The binder covers a stretch of loops on an acyl carrier protein from Helicobacter, a surface rich in aspartate and glutamate that also presents a methionine, an isoleucine and an arginine. The binder is a nanobody, and both chains are numbered sequentially as shown. Every structure here is computed, and every statement about binding is deduced from those models without any measurement.

Target: MEIVEKLFQEIGREDVTRDMEDLLEDGIIDSVDVIAFLSAAEKYYNKPISADFIEFDSFSNFANIRAMLDRALQGQ

Starting nanobody: EVQLVESGGGLVQAGGSLGLSCSASGLTSRISVMGWYRQAPGKQREFVARISNRGRTKYADTVKGRFTISRDNAKNTVYLQMNSLKPEDTAVYYCSSLVRYSGEYWGQGTLVTVSS

Predicted complex (target, then binder):
């Protein structure tokens, strides 16, 4: 199971799938979901995730979310 | 649960126009995106157009400039205005919706036939 998919499942958003686009832009997810997702990611990796790695399109799709996570975790 | 009912399909001459509608019922407050897909006989279903609950739209390249999607949030209804129709647009058109926490729902489809 891909890690982004797992983290969405952890926050109760099993309905968000890897083929979806424009997640935040189209309201499929909202700011509460983003905060929950980042909290779940911090618990999973046992590392803080700085908002400095979040760009305007970081939560548009799974690829962008994964790229944001990779940047945040490599910079630590 | 969300139920989707399409209407407006039929037979139309090439170059003509046709409007489709799709009404949603049930837990409609959770609908984030509604859209249209189509499937020609023997082909895979393909994306046509979608519209978010905030009015953002996206179209397949094959229909840009000819098709317009719109939405009446008070009626939970999405419309697809199809202009400059071609025989290649012949397909069963399916309404879809993304429902938060529940996933994707589909209508039964409405047939559009474009004759030359």
């Amino acid at each position: 199971m891909e890690i982004v998919e797992k983290l969405f499942q952890e926050i109760g958003r099993e309905d968000v799938t890897r083929d979806m686009e424009d997640l935040l832009e189209d309201g499929i997810i909202d700011s509460v979901d983003v905060i929950a997702f980042l909290s779940a990611a911090e618990k999973y990796y046992n590392k803080p995730i700085s908002a400095d790695f979040i760009e305007f399109d970081s939560f548009s799709n799974f690829a962008n979310i994964r790229a944001m996570l990779d940047r945040a975790l490599q910079g630590q | 649960e969300v139920q989707l009912v399409e209407s407006g399909g039929g037979l139309v001459q090439a170059g003509g126009s046709l409007g489709l509608s799709c009404s949603a019922s049930g837990l409609t407050s959770r609908i984030s995106v509604m859209g249209w897909y189509r499937q020609a006989p023997g082909k895979q279903r393909e994306f046509v157009a979608r519209i978010s609950n905030r009015g953002r739209t996206k179209y397949a390249d094959t229909v840009k400039g000819r098709f317009t999607i719109s939405r009446d949030n008070a009626k939970n209804t999405v419309y697809l205005q199809m202009n400059s129709l071609k025989p290649e647009d012949t397909a069963v058109y399916y309404c879809s919706s993304l429902v938060r926490y529940s996933g994707e729902y589909w209508g039964q489809g409405t047939l559009v036939t474009v004759s030359s």

In the starting model, the binder's Ser32 and Val33 in CDR1 rest against target Ile28. In CDR2, Arg50 forms salt bridges with target Asp22 and Asp26, Ser52 lies against Asp26, and Arg56 pairs with Asp26 while leaning on Glu25. In CDR3, Leu98 touches target Met20 and Ile28, Arg100 pairs with Asp30 and Asp33 close to the like-charged Arg13, and Tyr101 lies against Arg13 and makes a backbone hydrogen bond to Asp15. Each mutant carries one binder mutation and is compared with the baseline, the best design up to that point.

Histidine in place of Ser52, in CDR2, is predicted to weaken binding severely. The serine sits against target Asp26, whereas the mutant cannot be placed on the target with confidence. A ring may be too bulky for this spot, though an uncertain model cannot confirm that.

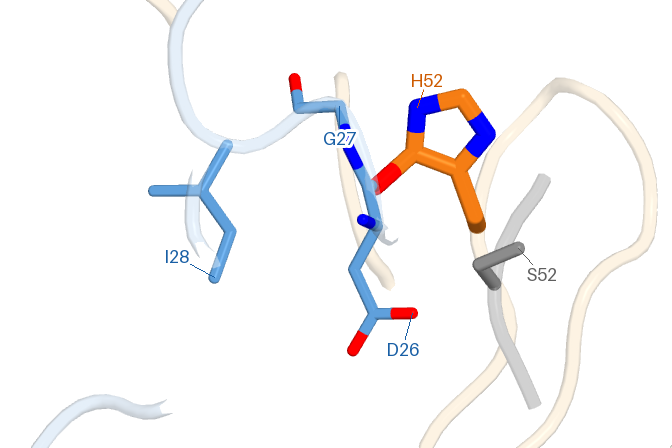
Histidine in place of Ser52 near target Asp26, Gly27 and Ile28, with the old side chain in gray, the new one in orange and target residues in blue. Each close-up shows one of several predicted models, with close polar atoms joined by dashes; the discussion ignores those that don't recur across predictions.

With aspartate in place of Gly103, in CDR3, the modelled interface deteriorates sharply. The glycine only grazes target Asp15, and the mutant yields no reliable arrangement of the complex. A side chain here may crowd the target or restrict the loop, and a negative one could also repel Asp15.

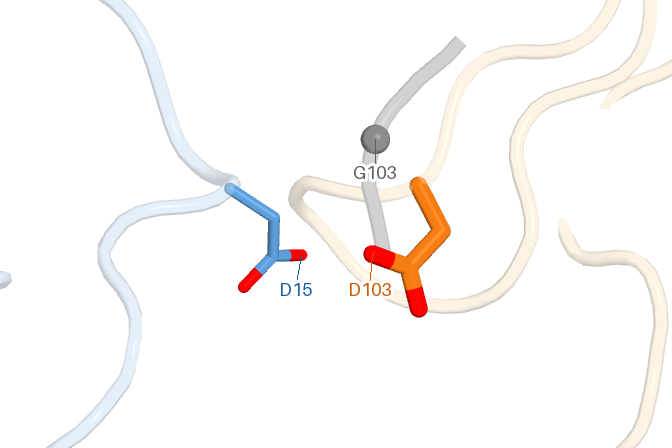
Aspartate in place of Gly103, laid onto the baseline's pose beside target Asp15.

Alanine in place of Ser32, in CDR1, is predicted to strengthen binding. Both residues rest on target Ile28, and a methyl group plausibly suits that hydrocarbon neighbour better than a hydroxyl does. The gain comes even though binder Arg100 loses its salt bridge with target Asp33. This mutant becomes the baseline.

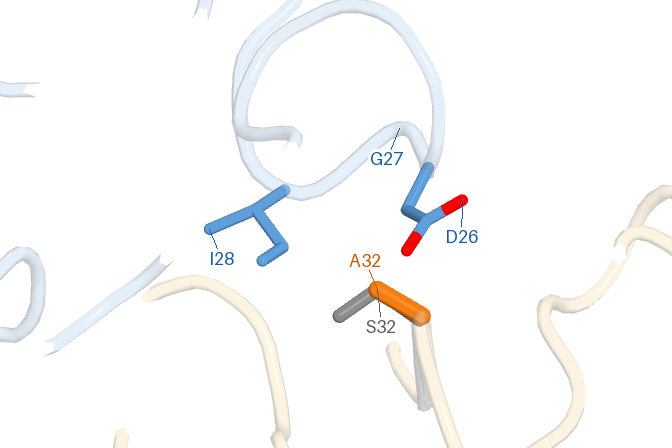
Alanine in place of Ser32, with target Asp26, Gly27 and Ile28.

Alanine in place of Ser52 leaves predicted binding essentially unchanged. It lies against target Asp26 just as serine does, which suggests that the hydroxyl contributes little. The baseline keeps serine.

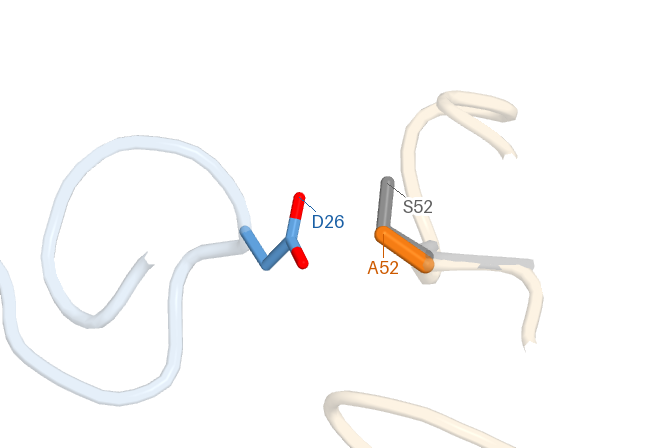
Alanine in place of Ser52, next to target Asp26.

Arginine in place of Ser52 is predicted to impair binding greatly. A positive charge might seem a natural partner for target Asp26, but the serine's close contact gives way to a complex with no dependable geometry. As with histidine, size is the likely obstacle.

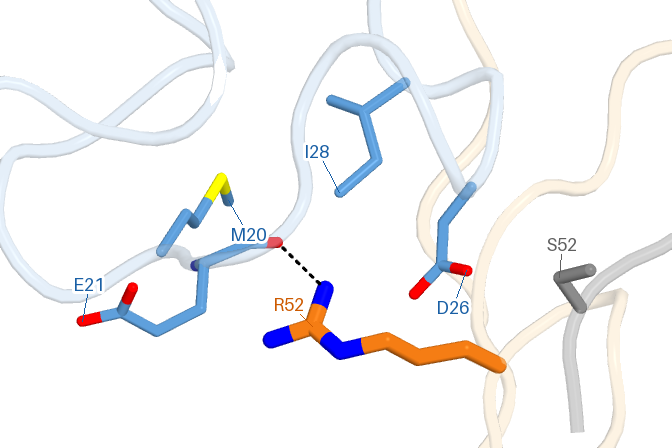
Arginine in place of Ser52, with target Met20, Glu21, Asp26 and Ile28.

The modelled interface deteriorates with lysine in place of Arg100, in CDR3. In the current baseline the arginine merely brushes target Arg13, Asp15, Gly27, Ile28 and Asp30. The lysine's only notable interaction is an approach to Arg13, so its more concentrated charge probably meets repulsion without a compensating partner.

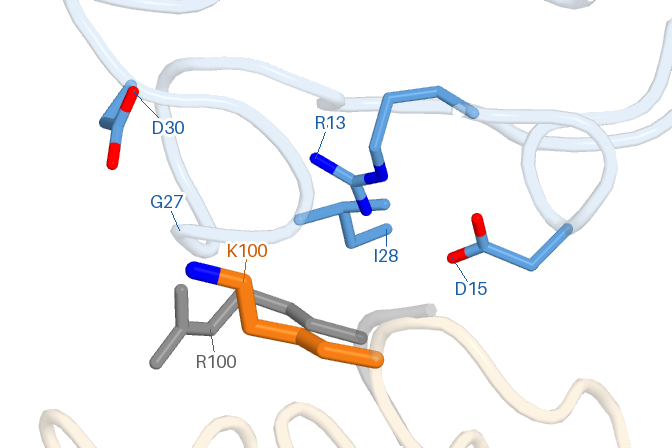
Lysine in place of Arg100, among target Arg13, Asp15, Gly27, Ile28 and Asp30.

Glutamine in place of Ser102, also in CDR3, is predicted to weaken binding. Either residue makes only glancing contact with target Asp15, and binder Arg100 regains its salt bridge with Asp33. These contacts do not explain the decline.

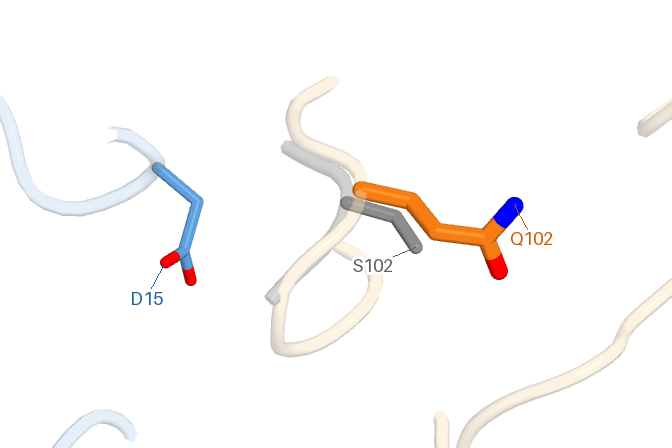
Glutamine in place of Ser102, near target Asp15.

Glycine in place of Tyr101, in CDR3, is predicted to impair binding. The backbone hydrogen bond to target Asp15 survives, but the contact with Arg13 goes with the ring. Aromatic rings lie favorably against arginine side chains, so this loss is a reasonable explanation, perhaps along with a more flexible loop.

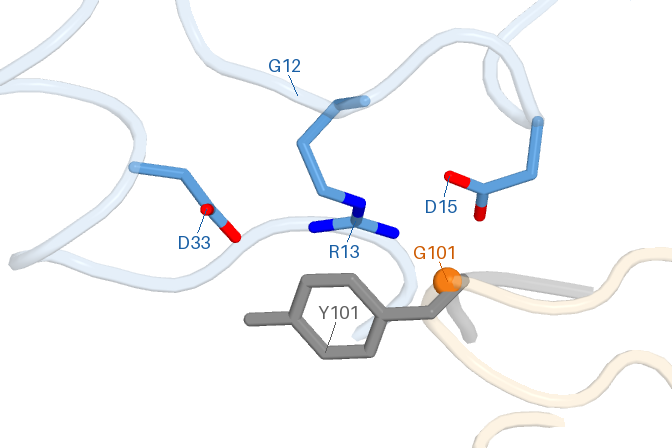
Glycine in place of Tyr101, with target Gly12, Arg13, Asp15 and Asp33.

When the mutation is serine in place of Val33, in CDR1, the modelled interface deteriorates. Valine fits against target Asp26 and Ile28, while the smaller, polar serine keeps no consistent contact. A new hydrogen bond from binder Arg54 to the backbone of target Leu24 apparently cannot make up for the lost fit.

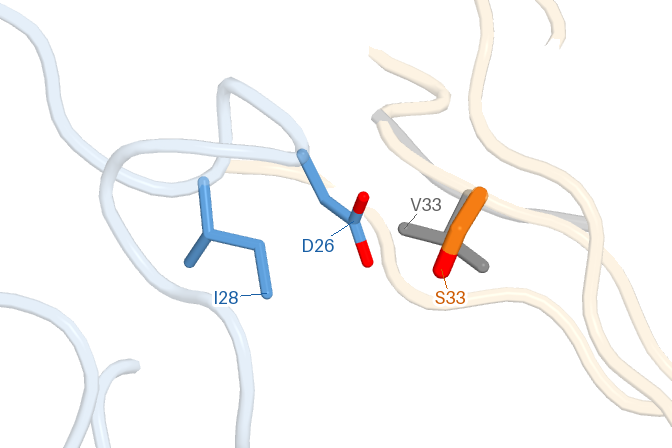
Serine in place of Val33, with target Asp26 and Ile28.

Arginine in place of Glu104, in CDR3, is predicted to improve binding. The glutamate has no lasting contact with the target, whereas the arginine forms a salt bridge with target Asp19. Reversing the charge both removes an acid near an acidic surface and adds an ion pair, and either may contribute. The mutation joins Ala32 in the baseline.

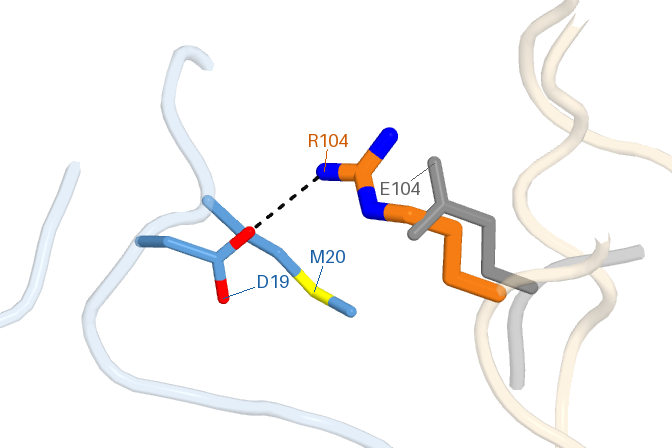
Arginine in place of Glu104, with target Asp19 and Met20.

Threonine in place of Gly103 is predicted to weaken binding drastically. Where glycine just reaches target Asp15, the mutant again has no trustworthy placement. Threonine is neutral, so charge alone cannot account for both results at this position. Lack of room, or a backbone shape that needs glycine, would fit both.

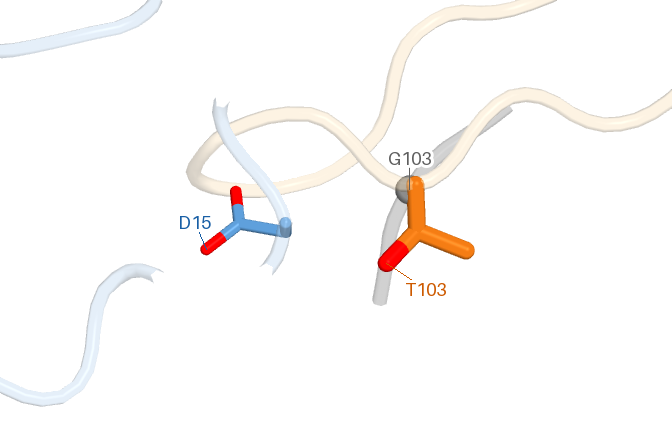
Threonine in place of Gly103, laid onto the baseline's pose beside target Asp15.

Isoleucine in place of Val33 is predicted to impair binding. It keeps the contacts with target Asp26 and Ile28, but the salt bridge between binder Arg104 and target Asp19 disappears. The extra carbon may shift how the nanobody sits. Together with the serine mutant, this suggests a space closely matched to valine.

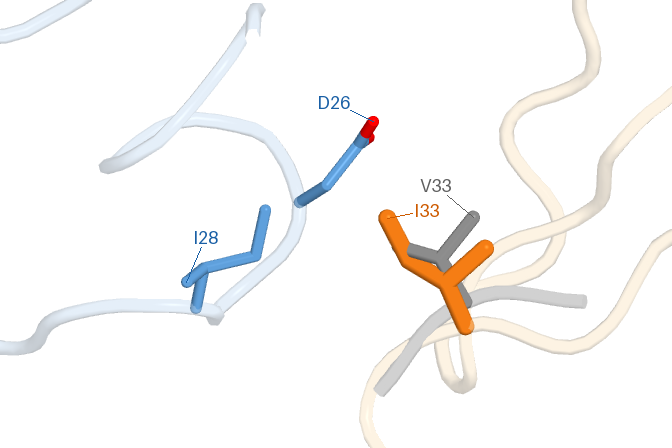
Isoleucine in place of Val33, against target Asp26 and Ile28.

With arginine in place of Ser52, now on the baseline carrying Arg104, the modelled interface deteriorates markedly. Serine touches only target Asp26, while arginine lies against Glu25 as well and hydrogen bonds to its backbone. Binder Lys58 also gains a salt bridge with target Glu21. However, binder Ala32 and Val33 both leave Ile28, and Arg56 no longer leans on Glu25. The long side chain seems to win polar contacts at the cost of prying CDR1 off its hydrophobic partner.

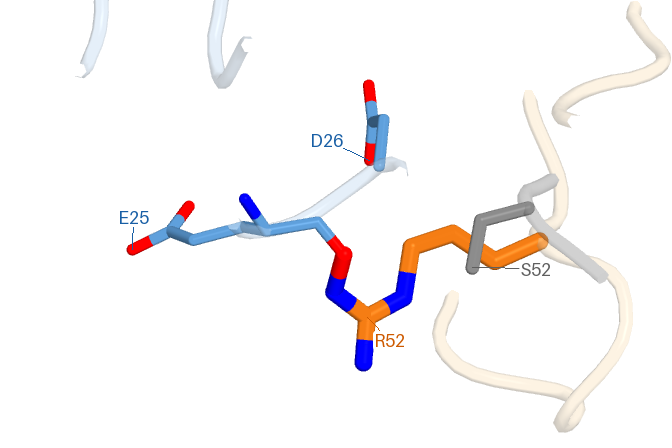
Arginine in place of Ser52, with target Glu25 and Asp26.

Glutamine in place of Leu98, in CDR3, is predicted to weaken binding. Both side chains touch target Met20 and Ile28, and in the mutant binder Arg56 additionally rests on Asp22. The likely cost is chemical, since a polar amide gives up water to lie against nonpolar groups that offer little in return.

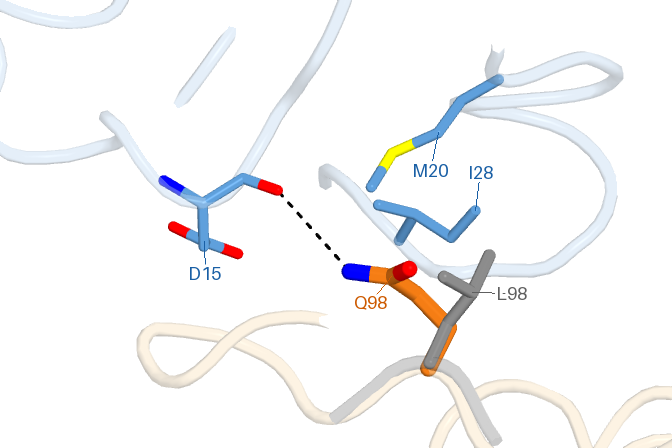
Glutamine in place of Leu98, with target Asp15, Met20 and Ile28.

With isoleucine in place of Leu98, the modelled interface improves. The partners remain target Met20 and Ile28, so the contacts alone do not explain the gain. Isoleucine is similarly hydrophobic but branches nearer the backbone, which may fit this patch better or steady the base of CDR3. The mutation is carried forward with Ala32 and Arg104.

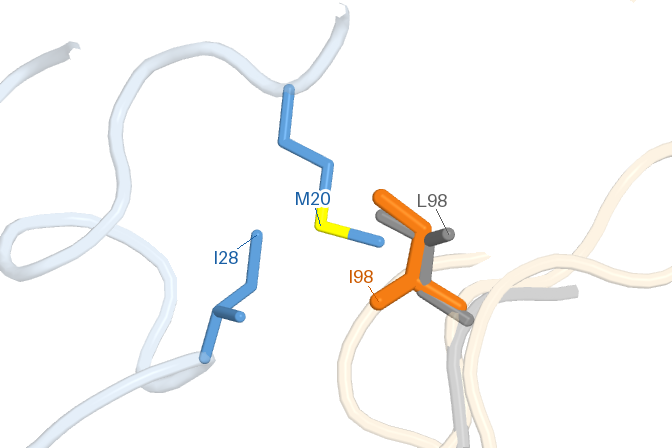
Isoleucine in place of Leu98, against target Met20 and Ile28.

Asparagine in place of Arg54, in CDR2, makes no appreciable difference to predicted binding. The arginine only skims target Gly27. Asparagine hydrogen bonds to the backbone of Glu25, but binder Lys58 loses a salt bridge with target Asp22, and the two effects may cancel. The baseline retains arginine.

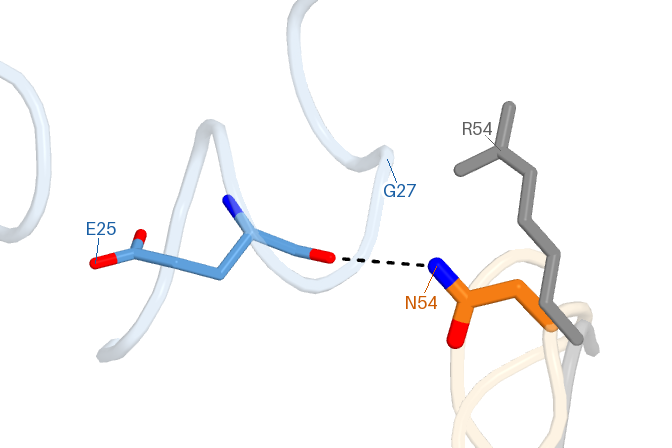
Asparagine in place of Arg54, with target Glu25 and Gly27.

Alanine in place of Ser52, on the present baseline, leaves the modelled interface about as good as before. Alanine preserves the contact with target Asp26, although binder Val33 no longer touches that residue. Small size again appears to matter more than the hydroxyl, and serine stays.

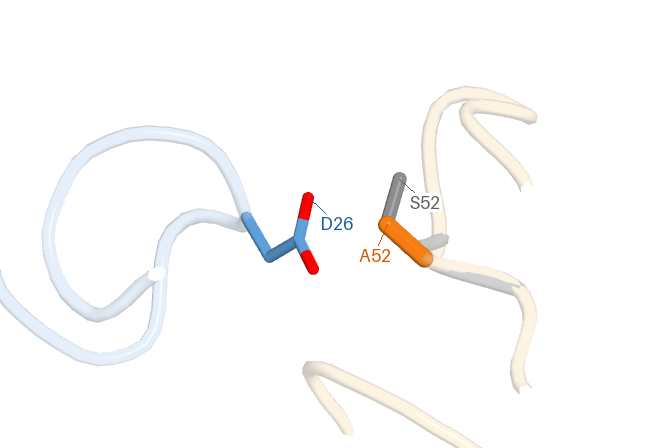
Alanine in place of Ser52, beside target Asp26.

The best design overall combines alanine in place of Ser32, isoleucine in place of Leu98 and arginine in place of Glu104. It is predicted to bind far better than the starting nanobody, and its interface is modelled with confidence.

Final nanobody: EVQLVESGGGLVQAGGSLGLSCSASGLTSRIAVMGWYRQAPGKQREFVARISNRGRTKYADTVKGRFTISRDNAKNTVYLQMNSLKPEDTAVYYCSSIVRYSGRYWGQGTLVTVSS

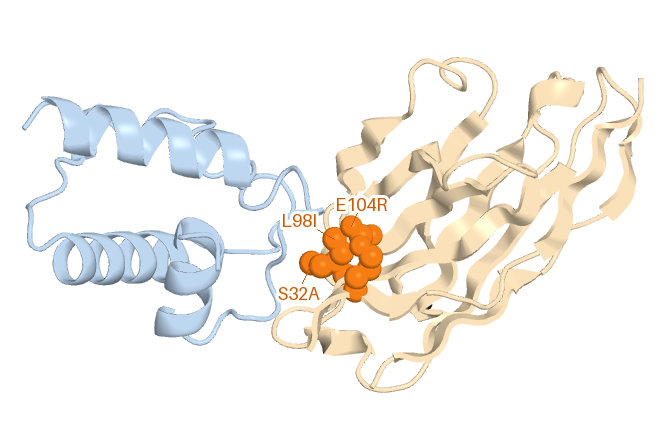
The whole final complex, with the target in pale blue, the binder in pale orange and the side chains that differ from the start as orange spheres.

For this target, the predictions favor a snug nonpolar contact surrounded by positive charge. Binder Ala32, Val33 and Ile98 cover target Ile28, with Ile98 also reaching Met20, and each fares better than the polar alternative examined at its position. Around them, binder Arg50 and Arg56 pair with target Asp22 and Asp26, Lys58 with Asp22, and Arg104 with Asp19, although only position 104 among these is tested by mutation. Near target Arg13, the models favor keeping the ring of binder Tyr101, whose backbone hydrogen bonds to Asp15, and prefer arginine to lysine at position 100.

The predictions argue most strongly against bulk at binder position 52, where serine and alanine serve about equally, and against replacing Gly103. They also disfavor enlarging Val33 or Ser102. On this acidic surface, added positive charge is predicted to help where there is room to reach a carboxylate without disturbing the contact with target Ile28.